User: What is the target, and where does the binder sit?

Reply: It is pXO2-32, an uncharacterized Bacillus anthracis protein. The site combines strands rich in aromatic and aliphatic side chains with loops carrying hydrophobic and acidic residues.

User: Here is the target sequence: CGGSSVPYKKDDTYKDSKDNFITITAENEWRVKGSQNSEANYKVESTEYKGDSHSVVAISVKEKINGSDPLLVVNDYHYYILSPRENGFSLTPIGTSHPNSAQWKEFQEGFKGANDKEEFLKKEVANVNKQNIFKKTN

The starting binder is this nanobody: QVQLVESGGGLVQAGGSLRLSCAASGFTVSDYNNAWFRRAPGKEREFVAAIRKIGDSTFYTDSVKGRFTISRDHAKNTVSLQMNSLRPEDTAVYYCATLLNVLWGFYWGQGTRVTVSA

Predicted starting complex, target first:
Amino acid sequence: CGGSSVPYKKDDTYKDSKDNFITITAENEWRVKGSQNSEANYKVESTEYKGDSHSVVAISVKEKINGSDPLLVVNDYHYYILSPRENGFSLTPIGTSHPNSAQWKEFQEGFKGANDKEEFLKKEVANVNKQNIFKKTN
Amino acid sequence: QVQLVESGGGLVQAGGSLRLSCAASGFTVSDYNNAWFRRAPGKEREFVAAIRKIGDSTFYTDSVKGRFTISRDHAKNTVSLQMNSLRPEDTAVYYCATLLNVLWGFYWGQGTRVTVSA
Repeated sequence: CGGSSVPYKKDDTYKDSKDNFITITAENEWRVKGSQNSEANYKVESTEYKGDSHSVVAISVKEKINGSDPLLVVNDYHYYILSPRENGFSLTPIGTSHPNSAQWKEFQEGFKGANDKEEFLKKEVANVNKQNIFKKTN
Repeated sequence: QVQLVESGGGLVQAGGSLRLSCAASGFTVSDYNNAWFRRAPGKEREFVAAIRKIGDSTFYTDSVKGRFTISRDHAKNTVSLQMNSLRPEDTAVYYCATLLNVLWGFYWGQGTRVTVSA
């Protein structure tokens, strides 16, 4: 259901190979610290686009911490496929909050037309060469 | 797949003009927030100009207001920086940047060098 909680447990911490850190701070909220000292709090919201284990989430900026980036705007969001991994998860970006995003519209049409929603999501993840794989640190 | 390639840099005398261009591939520039940054010798990268995806609103660092204009060309999928009334202190490597991922900040091009001689 849209607006449902993300399944990750409060206070769990995750790290990718580029030293980006995610701390689960609430049911639908993350603290993210990037390797370049960027840091912000984010809302993580479920969408209707989901399969058996893969799902699309909307991740939006809630508030900036050490907010030096003039274009990181509160409430801007992007869509990601959240994919389970051994001892963690990965994030694969698939679109933007812009109302006319062609990327997002193409995704929506492909998802709606797919017979196997989970396989469609897996193929989308496999086709993206730019994803972050996060492993639990605690 | 995703690329940002800057061009248009060079040597120009003070008071002159240059137009920088940033060609994007792998995404549509108008779907994202775009910016130009610059790095002068021995200094940290600093913000110059930005254009937002929603409303096409623009904003500039104080030192370039009235002299520089950021714009986008949807048909060519480019972001441009028109630089007028150039000063020696505008000498820097200029970088195109796009906020492709709200979690990790900007995706950057490799830069184009601008030198403004007295």

Reply: Numbering runs sequentially along each chain, without an antibody scheme. Every structure and binding effect here is a computational prediction, not a measurement.

User: Would the p.Asn101Gly variant, changed in CDR3, bind more weakly than the start, or more strongly?

Reply: More weakly, the prediction says. Asn101 hydrogen-bonds to and rests against target Tyr80. Losing that side chain may be the cost, but the variant has no reliable pose. The start remains the current lead.

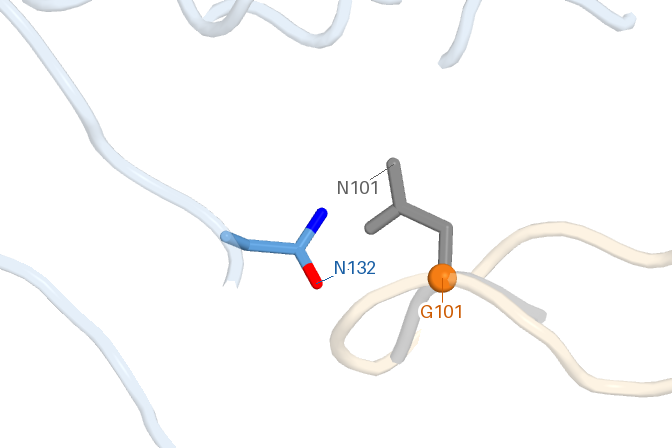
Mutation p.Asn101Gly near target Asn132, with the old binder overlaid on the new pose (old side chain gray, new orange, target blue). Here and below, any dashes link polar atoms that lie close in one sampled model; some don't hold up in repeat predictions, and the text doesn't count them.

User: Would p.Asn34Thr with p.Asn101Arg be a gain or a loss for binding?

Reply: Neither is predicted, so neither mutation stays. Asn34 in CDR1 only grazes target Leu71, while Asn101 meets target Tyr80. The new pose is too uncertain to explain the tie.

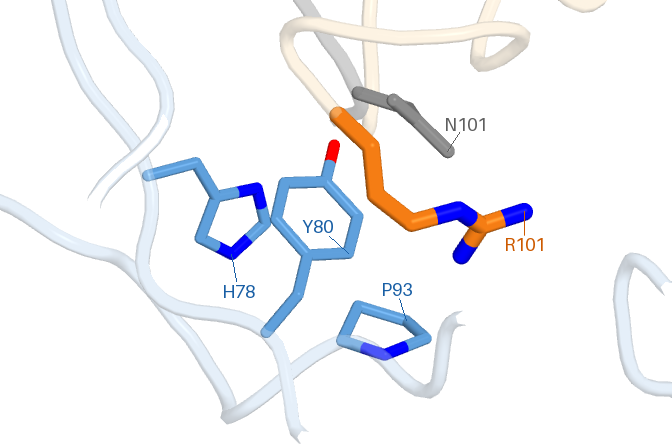
Mutation p.Asn101Arg with target His78, Tyr80 and Pro93.

User: What do p.Ala50Met, p.Trp104Thr and p.Tyr107Asp do to affinity?

Reply: Nothing meaningful; predicted affinity holds steady. Met50 adds target Pro70 to alanine's Leu71 contact, Thr104 keeps tryptophan's partners, and Asp107 gains a salt bridge to target Lys130. Hydrogen bonds lost to target Asp76 and Ser97 may offset this. The current lead stands.

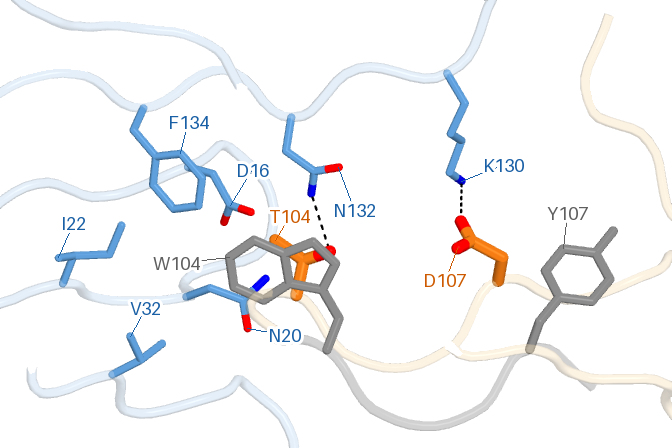
Mutations p.Trp104Thr and p.Tyr107Asp with target Asn20, Lys130, Asn132 and Phe134.

User: Does binding get worse or better with p.Leu99Lys?

Reply: Better, as modelled. Leu99 in CDR3 lies against target Leu71 and Leu72. Lysine's long chain keeps the Leu71 contact, while its positive tip forms a salt bridge with target Asp69, probably explaining the gain. This becomes the current lead.

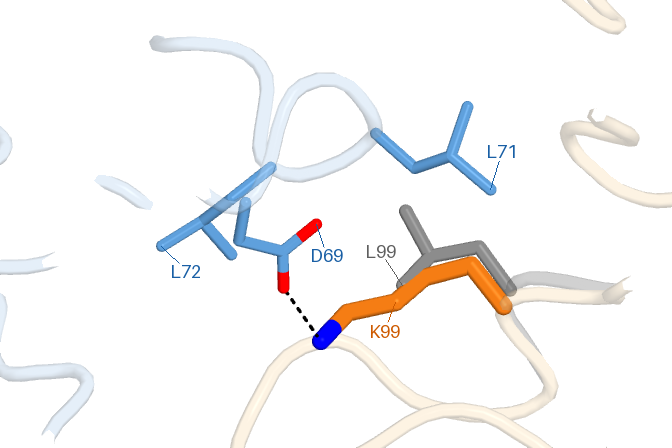
Mutation p.Leu99Lys with target Asp69, Leu71 and Leu72.

User: Does p.Leu103Ile improve recognition of the target?

Reply: No; predicted recognition is unaffected, and the mutation is dropped. Isoleucine loses target Tyr42 but still meets Val32, Ile59 and Tyr80, suggesting that this hydrophobic strand surface accepts either isomer.

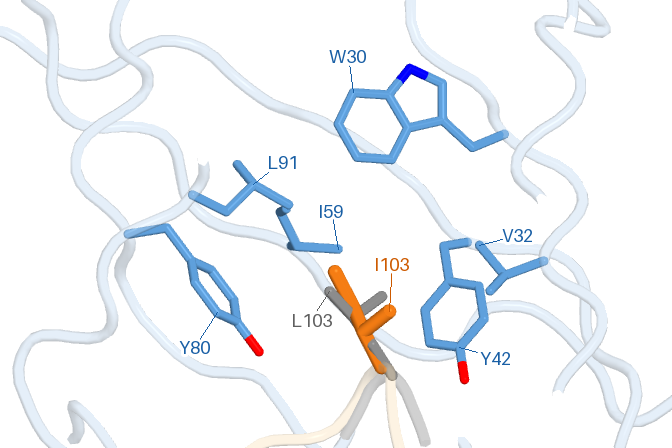
Mutation p.Leu103Ile with target Val32, Tyr42, Ile59 and Tyr80.

User: Explain whether p.Lys53Arg with p.Trp104Arg gains or loses affinity against the current lead.

Reply: It loses predicted affinity and is set aside. Arg53 in CDR2 keeps lysine's contacts and adds a hydrogen bond to the target's Tyr77 backbone. Arg104 retains target Asn132 but gives up tryptophan's packing against Asn20 and Phe134. That may hurt, though this round isolates neither mutation.

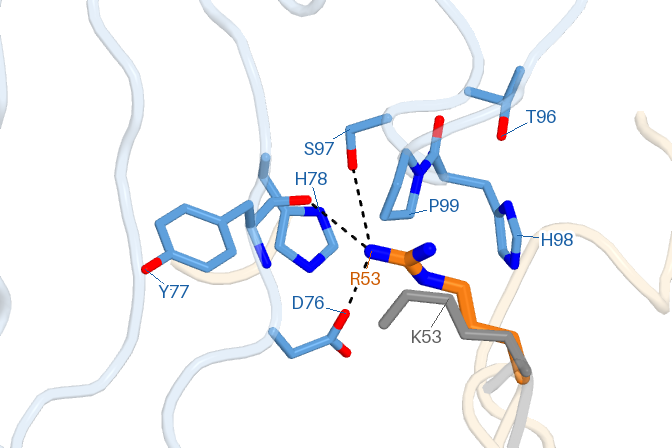
Mutation p.Lys53Arg with target Asp76, Tyr77, Ser97 and His98.

User: Would combining p.Lys53Arg, p.Asn101Gly and p.Val102Ile weaken binding or strengthen it?

Reply: Probably neither; the predictions are roughly equal, so the current lead stays. The pose shifts, Arg53 lacks lysine's salt bridge to target Asp76, and Gly101 scarcely reaches target Tyr80. The larger Ile102 adds target Ile59 and Ser60, perhaps compensating.

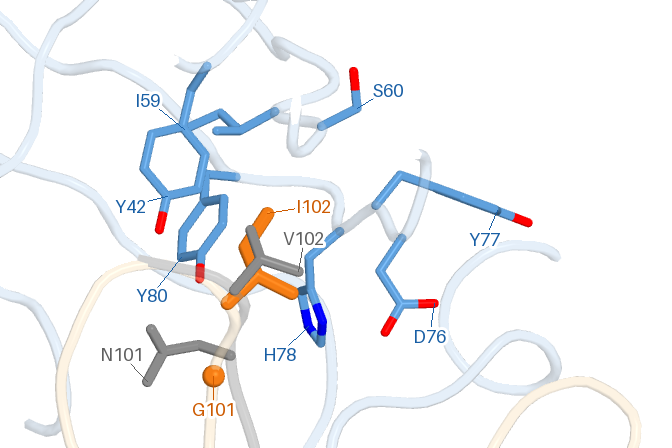
Mutations p.Val102Ile and p.Asn101Gly with target Tyr42, Ile59, Ser60 and Tyr80.

User: Would p.Val102Phe be a gain or a loss?

Reply: A predicted loss, so valine stays. Val102 nestles against target Tyr42, Tyr77 and His78, with backbone hydrogen bonds to Tyr42 and His78. Phenylalanine keeps only the Tyr42 bond and His78 packing in a shifted pose, suggesting that its ring fits poorly.

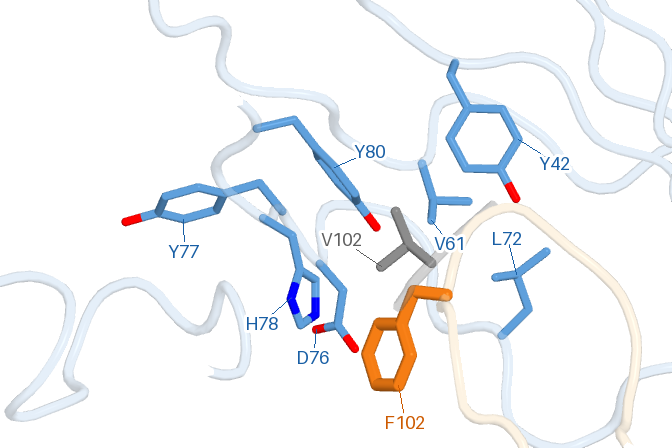
Mutation p.Val102Phe with target Tyr42, Tyr77 and His78.

User: What do p.Tyr32His, p.Arg52His and p.Leu103Ile do to affinity?

Reply: They raise predicted affinity, and all join the current lead. His52 keeps arginine's contact with target Val73 and adds a hydrogen bond to the Pro70 backbone. His32 loses tyrosine's packing against target His78 and Thr96, while Ile103 keeps target Tyr42 and Ile59 but loses Val32 and Tyr80. Since Ile103 alone is neutral, the histidines or the combination may be responsible.

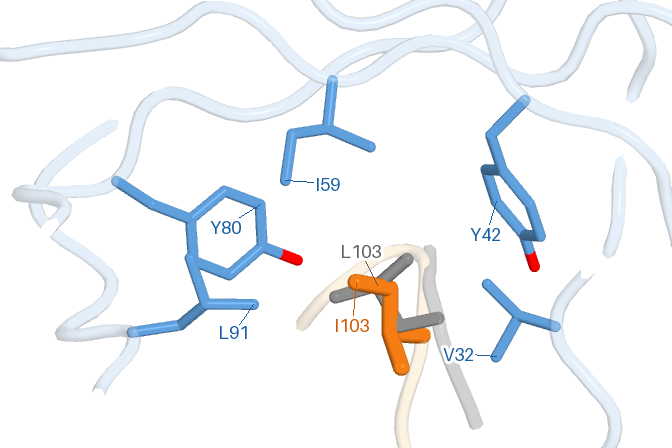
Mutation p.Leu103Ile with target Val32, Tyr42, Ile59 and Tyr80.

User: Can you tell me whether binding gets worse or better with p.Val102Trp?

Reply: Most likely neither, by prediction. The pose shifts, and tryptophan leaves valine's niche around target Tyr42 and His78 to lie against Tyr80, Leu91, Pro93 and Asn132. This alternative surface may repay the lost packing. Valine is retained.

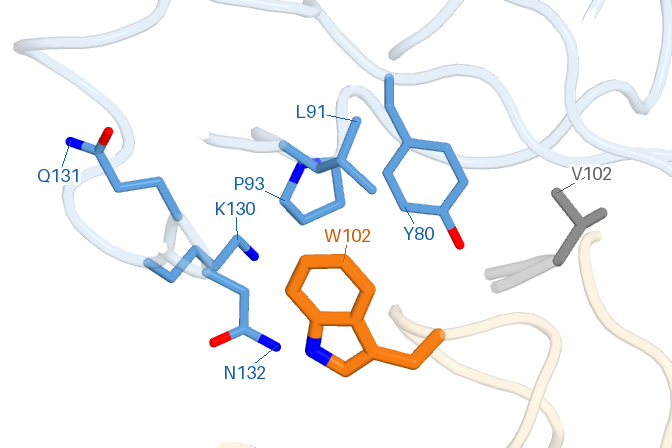
Mutation p.Val102Trp with target Tyr80, Leu91, Pro93 and Asn132, the old binder overlaid on the new pose.

User: On the current lead, do p.Lys53Arg, p.Asn101Gly and p.Val102Ile improve recognition?

Reply: No, computed recognition worsens, and they are dropped. Arg53 gains a salt bridge to target Asp76, but Gly101 loses target Tyr80, and Ile102 keeps only target Tyr42 and Ile59 from valine's broad contacts. The same mutations are neutral in round seven, so the surrounding sequence appears to matter.

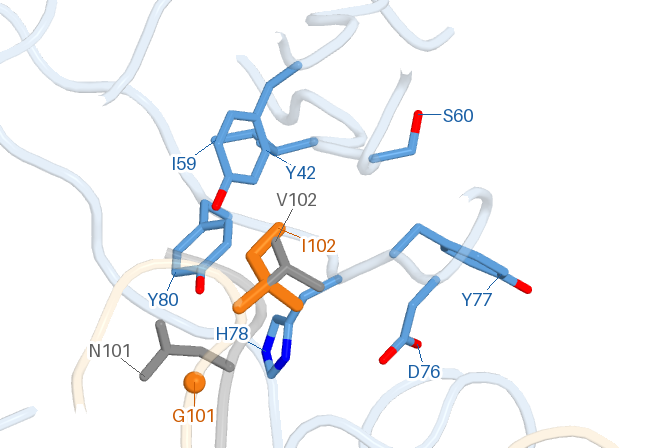
Mutations p.Val102Ile and p.Asn101Gly with target Tyr42, Ile59, His78 and Tyr80.

User: Explain whether a variant with p.Asn34Val, p.Lys53Arg and p.Val102Ile gains or loses affinity.

Reply: Neither; modelled affinity is conserved, leaving the current lead unchanged. Val34, like asparagine, only brushes target Leu71. Arg53 pairs its charge with target Asp76, possibly balancing the contacts Ile102 loses with target Val61, Asp76 and Tyr80.

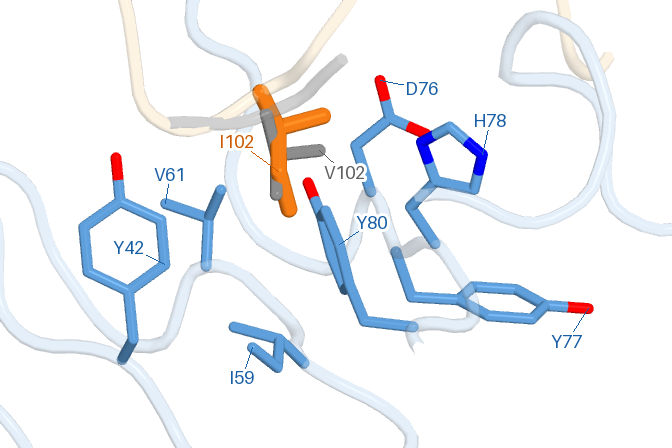
Mutation p.Val102Ile with target Tyr42, Val61, Asp76 and Tyr80.

User: Would a variant with p.Asn101Phe, p.Ile103Leu and p.Trp104Lys bind more weakly or more strongly?

Reply: Roughly equal binding is expected, so none is kept. Phe101 trades target Tyr80 for Pro93, and Leu103 trades target Ile59 for Val32. Lys104 preserves the hydrogen bond to target Asn132 but loses tryptophan's packing against Tyr80 and Pro93. These changes apparently even out.

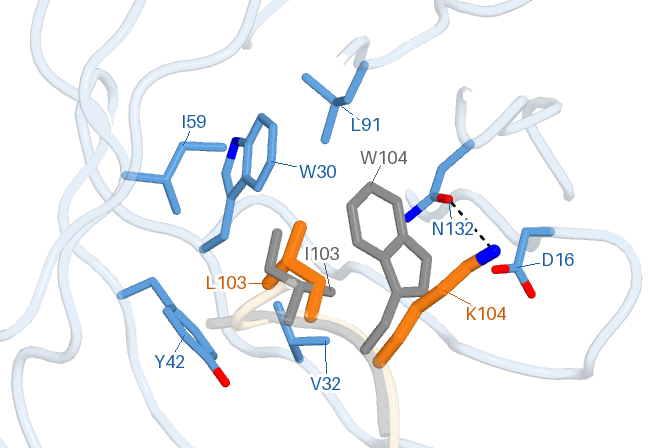
Mutations p.Ile103Leu and p.Trp104Lys with target Val32, Tyr42, Ile59 and Asn132.

User: Would p.Lys53Arg with p.Trp104Gly be a gain or a loss?

Reply: A predicted gain, and both enter the current lead. Arg53 exchanges lysine's hydrogen bonds to target Tyr77 and Ser97 for a salt bridge with Asp76, plus hydrogen bonding and packing with His98. Gly104 sheds tryptophan's contacts, yet binder Asn101 now reaches target Pro93, and binder Ile103 reaches target Trp30. Removing bulk may let CDR3 settle, but neither mutation earns the credit alone.

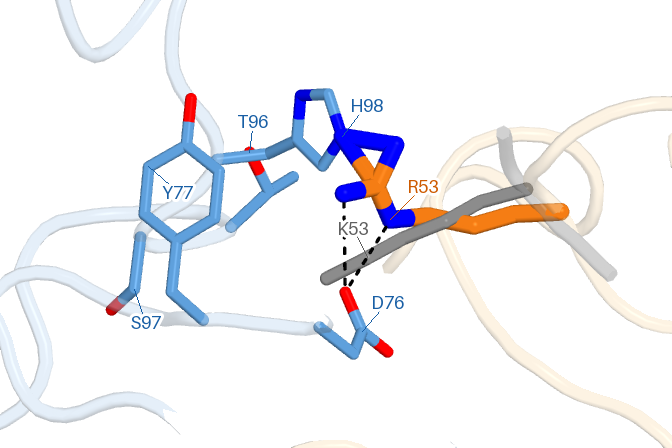
Mutation p.Lys53Arg with target Asp76, Tyr77, Ser97 and His98.

User: What do p.Asn101Phe and p.Ile103Leu do to affinity here?

Reply: They lower predicted affinity and are discarded. Phe101 leaves target Pro93 and adds Leu91, Asn132 and Phe134, while Leu103 loses target Ile59. Hydrogen bonds from binder Asn33 to target Asp76 and binder Arg53 to target His98 also disappear, perhaps outweighing the new aromatic packing.

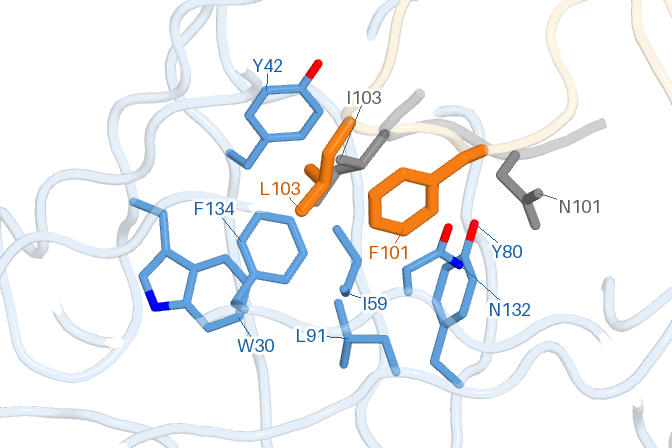
Mutations p.Ile103Leu and p.Asn101Phe with target Trp30, Ile59, Tyr80, Leu91 and Phe134.

User: Which design is best overall?

Reply: The one from round fourteen, carrying p.Tyr32His, p.Arg52His, p.Lys53Arg, p.Leu99Lys, p.Leu103Ile and p.Trp104Gly. It is predicted to be far better than the start, with moderate confidence in its interface.

Its sequence is: QVQLVESGGGLVQAGGSLRLSCAASGFTVSDHNNAWFRRAPGKEREFVAAIHRIGDSTFYTDSVKGRFTISRDHAKNTVSLQMNSLRPEDTAVYYCATKLNVIGGFYWGQGTRVTVSA

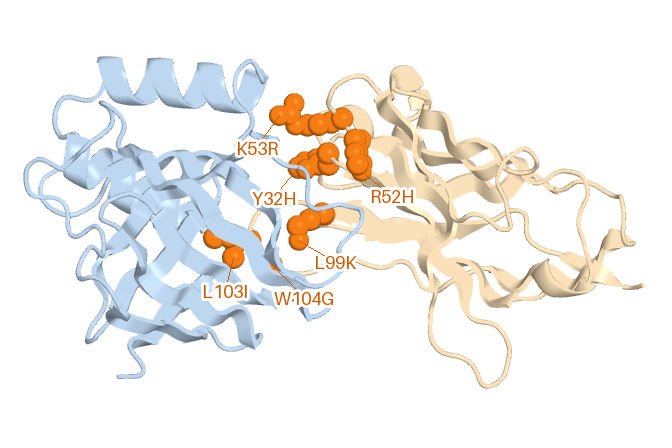
The whole final complex, target pale blue and binder pale orange, with side chains that differ from the start as orange spheres.

User: What does this target want from a binder?

Reply: The predictions favor compact hydrophobic side chains in CDR3: Val102 against target Tyr42, Tyr77 and His78, supported by backbone hydrogen bonds, and isoleucine or leucine at binder position 103 near target Val32 and Ile59. They favor positive charges facing the target's aspartates, most clearly Lys99 at target Asp69. Arg53 at target Asp76 features in a gain only alongside Gly104.

Around target Pro70 and Leu71, binder Phe37, Phe47 and Phe106 supply aromatic packing, while binder Asn33 and His52 hydrogen-bond to the target backbone. Binder position 104 need not be large.

The predictions argue against replacing binder Asn101, especially with glycine, or enlarging binder Val102: variants doing either only tie or lose.